User: The target is a DUF4248 domain-containing protein from Bacteroidales.

Target sequence: MKTETTATSVNPKEMPETANSTRIQTYSKSQLATLYLPHIQSASARRTLRSWIAQNTELQAALAQTGYSEKAILLTPAQVGLFFKFLGEP

Starting nanobody: EVQLVESGGGLVQAGGSLRLFCAASGFTFSDYNMAWLRQAPGKRREWVAYIGSDGDIHYADSVRDRFTISRDNAKNTVSLQMNSLKPEDTAIYFCAAAEPGRGFSLGKRRAYVHWGQGTQVTVSS

Computed backbone of the complex, before any changes:
Amino acid sequence: MKTETTATSVNPKEMPETANSTRIQTYSKSQLATLYLPHIQSASARRTLRSWIAQNTELQAALAQTGYSEKAILLTPAQVGLFFKFLGEP
Amino acid sequence: EVQLVESGGGLVQAGGSLRLFCAASGFTFSDYNMAWLRQAPGKRREWVAYIGSDGDIHYADSVRDRFTISRDNAKNTVSLQMNSLKPEDTAIYFCAAAEPGRGFSLGKRRAYVHWGQGTQVTVSS
Repeated sequence: MKTETTATSVNPKEMPETANSTRIQTYSKSQLATLYLPHIQSASARRTLRSWIAQNTELQAALAQTGYSEKAILLTPAQVGLFFKFLGEP
Repeated sequence: EVQLVESGGGLVQAGGSLRLFCAASGFTFSDYNMAWLRQAPGKRREWVAYIGSDGDIHYADSVRDRFTISRDNAKNTVSLQMNSLKPEDTAIYFCAAAEPGRGFSLGKRRAYVHWGQGTQVTVSS
């Protein structure tokens, strides 16, 4: 058991785990797409995520500053934060 | 003024078909991602089908292979062909538009910035 769910600033129990809040952390592109589209097959979800990125020039500019590569499998927490900021939280 | 107006609902026997239409005005329709959602009495609104501005299409598991979503950007319409209807498809069906470049879970109401008033579909057994 991880540290108990009470009161510490690093303990996610003060975050609304029973709400749909999503923690910023490393995700693969497939995992990120599934956060937005949990009922959609992974390849299809990634295609839709790519489409949403293409529709959002502010996100594209922000990702470019991080060295984002469409070939990369993993996204850094900084990059995931940009997705949440510009696409909205899942 | 932005409007989404659904039509084509009605009463149909189980196994039958209906085609819903959604007419859009007041915004650049071709830029928006569109969806159908439905709400049965006493139940939460659920996502049914999605069609992206680039033609990307998704369906909820409960309607896959029975429903077909399409869009006509020249006429500013979204359609939902519903075949092999079941009593559990009985609901008010809503057309909704998602803002381009935004990504929320398709089942969440805040994903959609414009909504129609809904059209009733009733499937009798």

Model: Every structure and outcome here is predicted rather than measured.

User: With each chain numbered sequentially, what does D56L do? In CDR2, Asp56 rests against target Thr48 and hydrogen-bonds to its side chain and backbone.

Model: It ranks better and becomes the working design. Leu56 lies against target Arg47 and Thr48, so nonpolar contact may suit this helical surface more than a charge that must shed water.

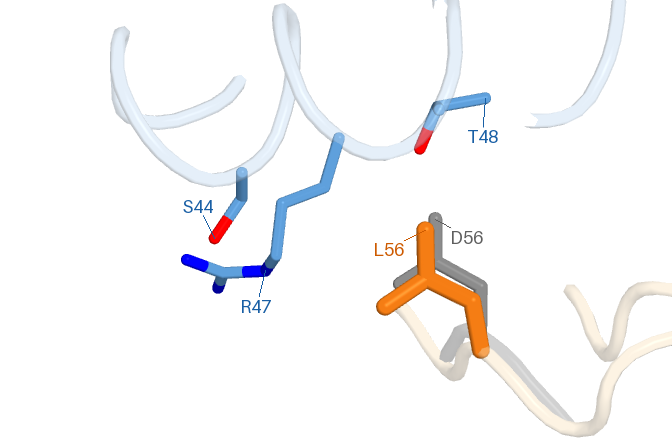
D56L near target Ser44, Arg47 and Thr48, with the old side chain gray, the new one orange and the target's residues blue. Only one of the repeated predictions is pictured each time, with dashes for its possible hydrogen bonds; the text follows the consensus of the predictions, so the two can differ.

User: What about N33Y/D54Y? Asn33 in CDR1 hydrogen-bonds to target Gln55, and Asp54 in CDR2 to target Ser51.

Model: Predicted affinity falls sharply, and no reliable pose emerges. The rings may crowd sites suited to small polar groups, though neither change can be blamed alone.

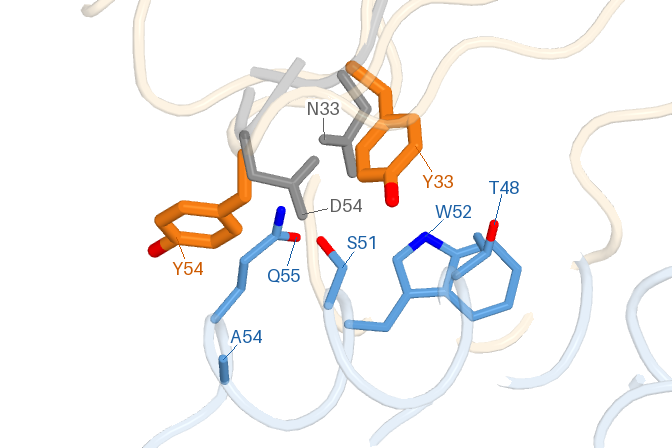
N33Y/D54Y near target Ser51, Trp52 and Gln55.

User: And D54I by itself, replacing that same partner of target Ser51?

Model: It ranks far lower, with no dependable placement. Isoleucine's side chain cannot accept a hydrogen bond, which suggests the link to the serine matters.

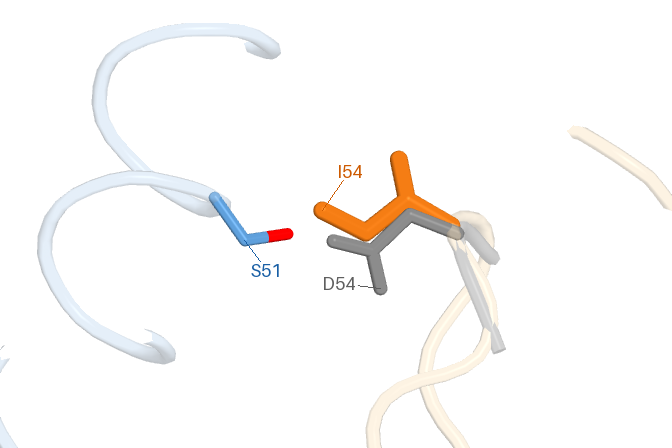
D54I beside target Ser51.

User: In CDR3, Gly103 shares a backbone hydrogen bond with target Leu87. How does G103P fare?

Model: It is predicted to be very harmful, leaving the pose uncertain. Proline lacks a backbone NH and restricts the loop's shape, either of which could break that pairing.

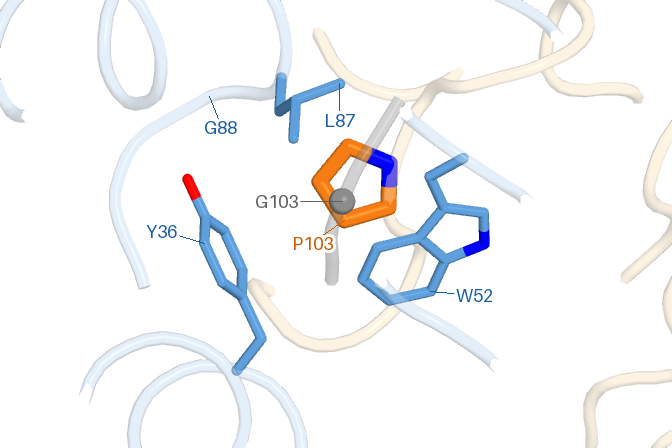
G103P near target Tyr36, Trp52 and Leu87.

User: What happens with S53N/R102F? Ser53 in CDR2 hydrogen-bonds to target Gln55, while Arg102 in CDR3 leans on target Leu87.

Model: The design ranks far worse and has no clear binding position. Asparagine may be too long to keep the bond, or phenylalanine may replace arginine poorly; the pair cannot tell us which.

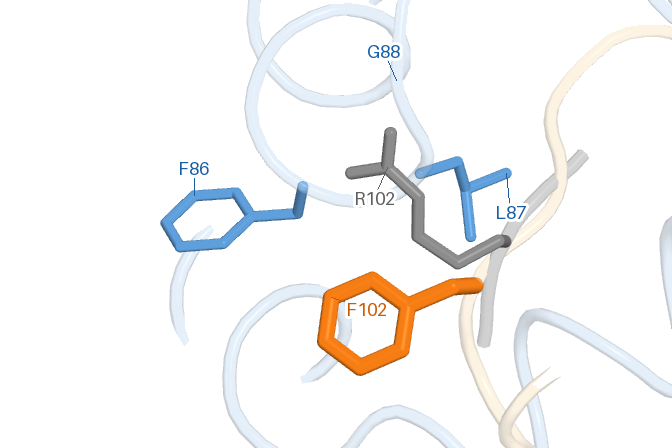
R102F beside target Phe86, Leu87 and Gly88.

User: Consider D31S/L56I. Asp31 in CDR1 has no lasting target contact, and binder Leu56 touches target Arg47 and Thr48.

Model: Predicted affinity rises, and both changes join the working design. Ile56 sits against target Arg47, while Ser31 has no consistent partner. The contacts do not explain the gain or show which change supplies it.

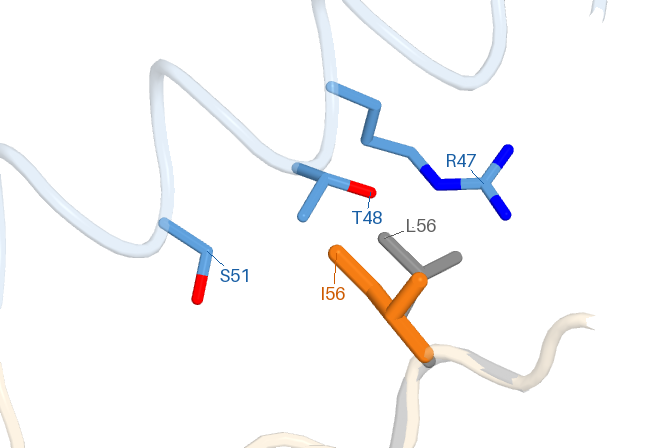
L56I near target Arg47, Thr48 and Ser51.

User: His58 in CDR2 nestles against target Ile40 and Ser44 and hydrogen-bonds to Thr48. What does H58K do?

Model: This is expected to be a much weaker binder, with an unresolved pose. A flexible, charged lysine probably cannot reproduce the ring's combination of snug fit and directed hydrogen bonding.

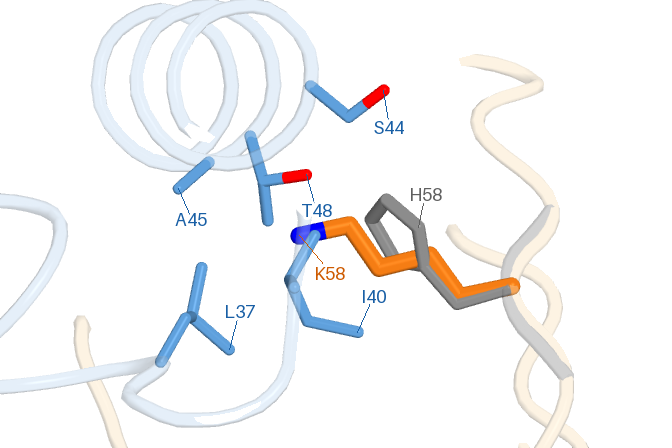
H58K near target Ile40, Ser44 and Thr48.

User: How about G101F/R102W in CDR3? Gly101's backbone hydrogen-bonds to target Gln55 and Asn56, and Arg102 now only grazes target Trp52, Phe86 and Leu87.

Model: It ranks far lower, without a trustworthy pose. Two bulky neighbors could keep the loop's backbone from reaching the target, although their effects are not separated here.

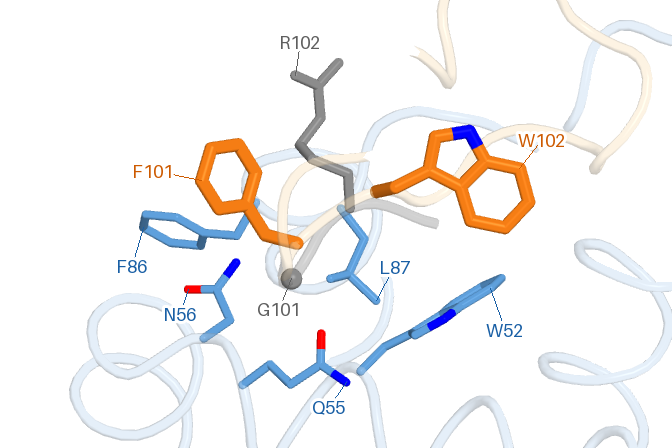
G101F/R102W near target Trp52, Gln55, Asn56 and Leu87.

User: Tyr50 in CDR2 hydrogen-bonds to target Trp52. What is predicted for Y50K?

Model: Predicted affinity falls steeply, and the binder cannot be placed reliably. Lysine likely loses the bond while bringing a charge close to a largely nonpolar ring.

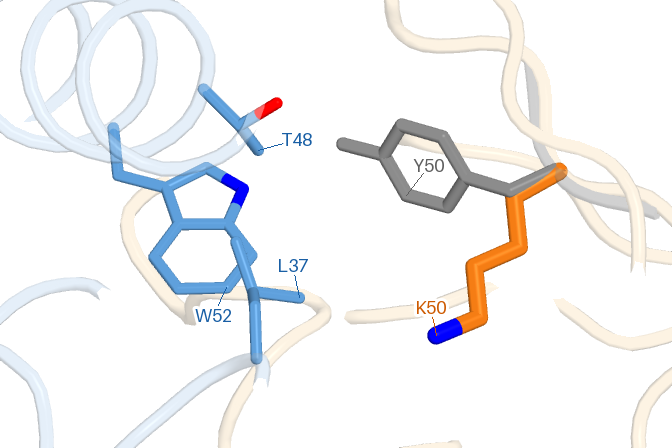
Y50K near target Leu37, Thr48 and Trp52.

User: And P100A/R109Y in CDR3? Pro100 presses against target Gln55, whereas Arg109 has no stable target partner.

Model: The pair is predicted to be strongly harmful. Ala100 still touches target Gln55 and Tyr109 finds no lasting contact, but the pose moves and binder Asn33 loses its bond to Gln55. Losing proline's rigidity may contribute, though tyrosine could too.

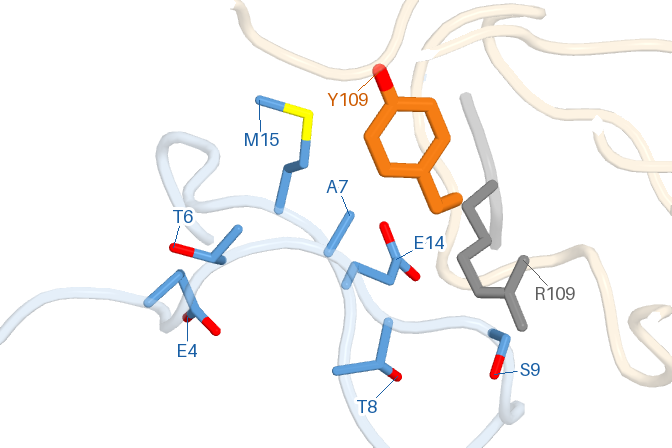
R109Y with target Glu4, Thr6 and Glu14.

User: What if Y50I replaces the tyrosine bonded to target Trp52?

Model: It ranks far worse, with no convincing pose. Hydrophobic character alone apparently cannot stand in for tyrosine's ring and hydroxyl.

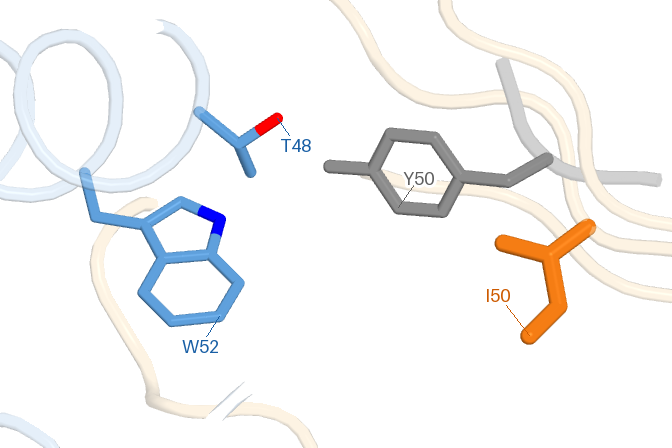
Y50I beside target Thr48 and Trp52.

User: Take G101I/R110V in CDR3. Gly101 bonds through its backbone to target Gln55 and Asn56, and Arg110 hydrogen-bonds to the backbone of target Glu89 and Pro90.

Model: A much weaker binder is expected, and its placement is unclear. Isoleucine may crowd the loop, and valine's side chain cannot make arginine's bonds. Either could account for the loss.

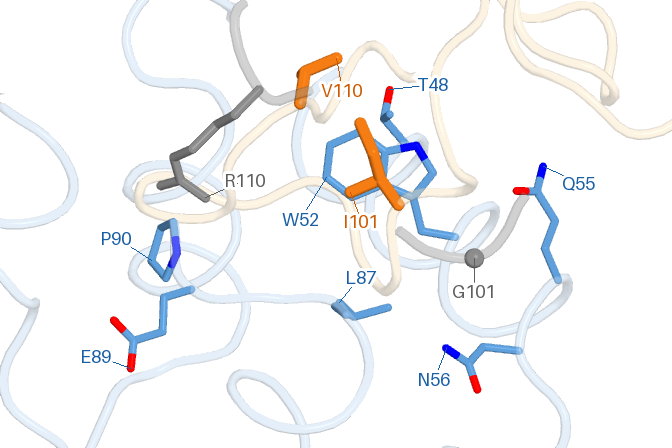
G101I/R110V near target Gln55, Asn56, Glu89 and Pro90.

User: How does H58V compare, given the histidine's contacts with target Ile40, Ser44 and Thr48?

Model: It ranks much lower. The binder repositions, and Val58 keeps only the contact with target Ile40. As with lysine, the likely problem is losing a ring that both fills the space and hydrogen-bonds.

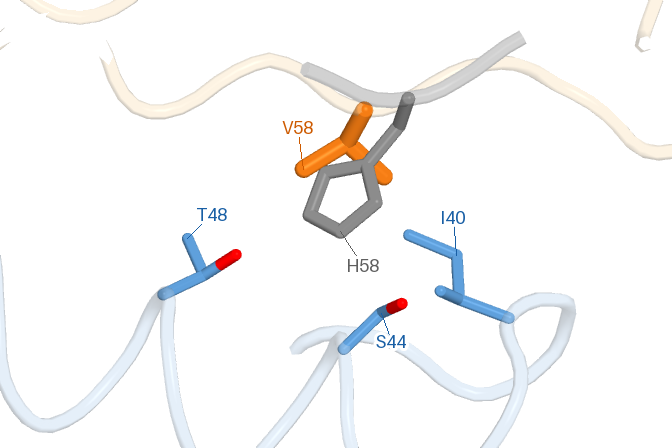
H58V beside target Ile40, Ser44 and Thr48.

User: And Y50A, which trims the partner of target Trp52 to a methyl group?

Model: This is predicted to be very harmful, with no settled pose. Charged, branched and small replacements all fare badly, suggesting that tyrosine's shape, its hydroxyl or both are important.

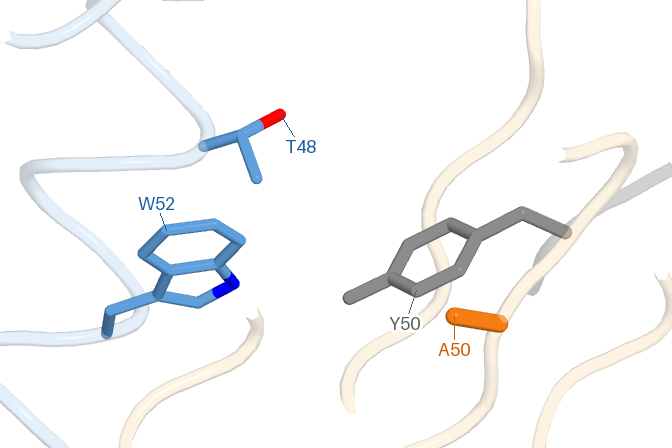
Y50A near target Thr48 and Trp52.

User: What about I56V/R109D? Binder Ile56 rests on target Arg47, and binder Arg109 has no persistent contact.

Model: Predicted affinity falls a long way. Val56 only brushes target Thr48, and Asp109 gains no regular partner. Reduced packing at position 56 is a plausible cause, but it is not isolated.

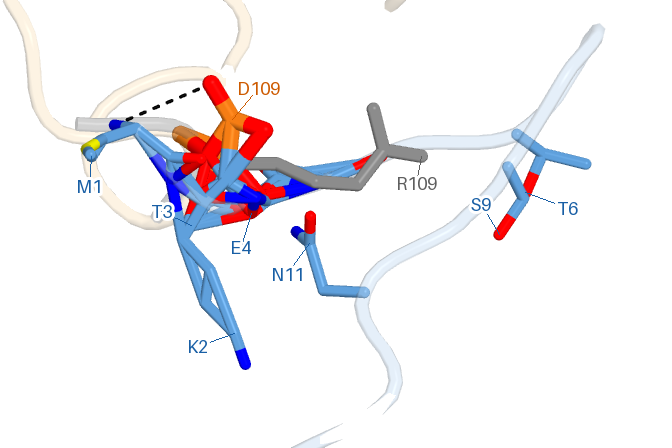
R109D with target Lys2, Thr3 and Glu4.

User: What does R102F do alone, where the arginine lightly touches target Trp52, Phe86 and Leu87?

Model: The design ranks far worse and its pose is doubtful, so this change is damaging even without S53N. Such light contacts do not explain the loss; arginine's flexibility or polar tip may matter.

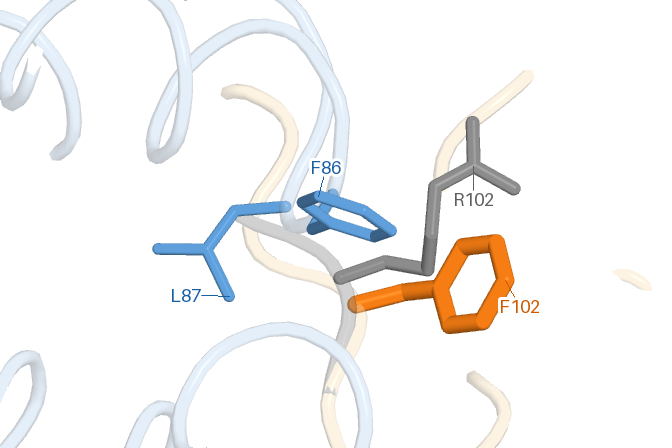
R102F near target Phe86 and Leu87.

User: And G101Y/R109T? Binder Gly101 makes backbone bonds to target Gln55 and Asn56, while binder Arg109 lacks a steady partner.

Model: It is expected to be a far weaker binder, with no well-defined pose. Every design that enlarges Gly101 does poorly, hinting at limited room, but each carries a second change.

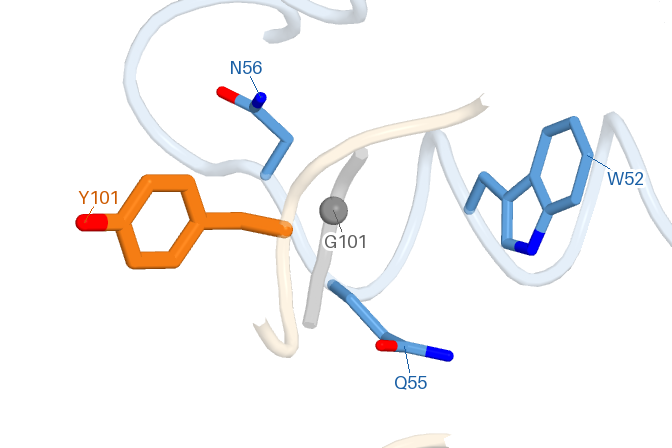
G101Y beside target Trp52, Gln55 and Asn56.

User: How about R109E, reversing the charge of that CDR3 arginine with no lasting target contact?

Model: It ranks higher and is kept in the working design. The pose shifts, yet Glu109 makes no steady target contact, so direct contacts do not explain the gain. An effect on loop shape or charge balance is possible.

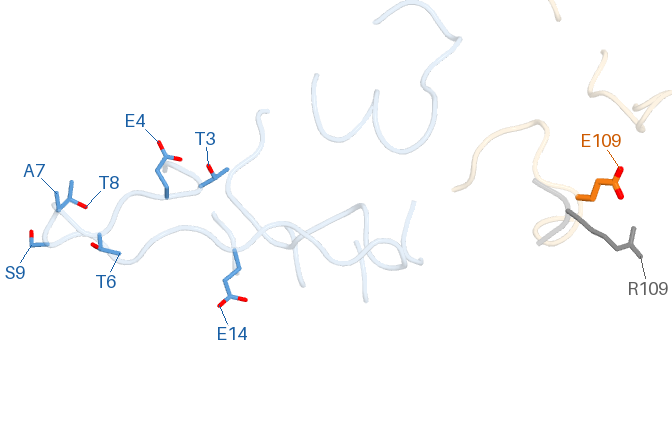
R109E with target Thr3, Glu4 and Glu14.

User: Which design is best overall?

Model: The one carrying D31S/D56I/R109E. It ranks far better than the start, and its interface is predicted with moderate confidence.

Its sequence: EVQLVESGGGLVQAGGSLRLFCAASGFTFSSYNMAWLRQAPGKRREWVAYIGSDGIIHYADSVRDRFTISRDNAKNTVSLQMNSLKPEDTAIYFCAAAEPGRGFSLGKERAYVHWGQGTQVTVSS

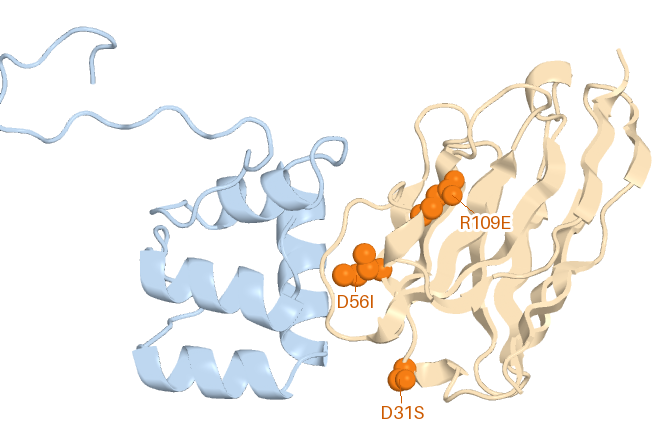
The whole final complex, with the target pale blue, the binder pale orange and the side chains changed by D31S/D56I/R109E as orange spheres.

User: What does this target want from a binder?

Model: Along the target helix from Ser44 to Gln55, the predictions favor hydrogen bonds from well-fitted side chains. Binder Tyr50 bonds to target Trp52, and binder His58 bonds to target Thr48 while touching Ile40 and Ser44. Small polar residues suit the neighboring sites, with binder Asp54 meeting target Ser51, and binder Asn33 and Ser53 meeting target Gln55. Binder position 56 instead favors a nonpolar leucine or isoleucine against target Arg47.

In CDR3, they favor keeping Pro100 against target Gln55, Gly101 and Gly103 for backbone bonds, and Arg102, which in the best design bonds to the backbone of target Phe86. Glutamate is preferred to arginine at binder position 109, for unclear reasons. Binder Trp47, Phe104 and Leu106 add nonpolar contact around target Leu37, Ile40 and Trp52, and binder Ser105 pairs backbones with target Tyr36, though no design tests these positions.

The predictions argue most directly against replacing the binder's Tyr50 or His58, or placing isoleucine at 54, phenylalanine at 102 or proline at 103. Bulky residues at 101 also look best avoided, on the evidence of paired changes only.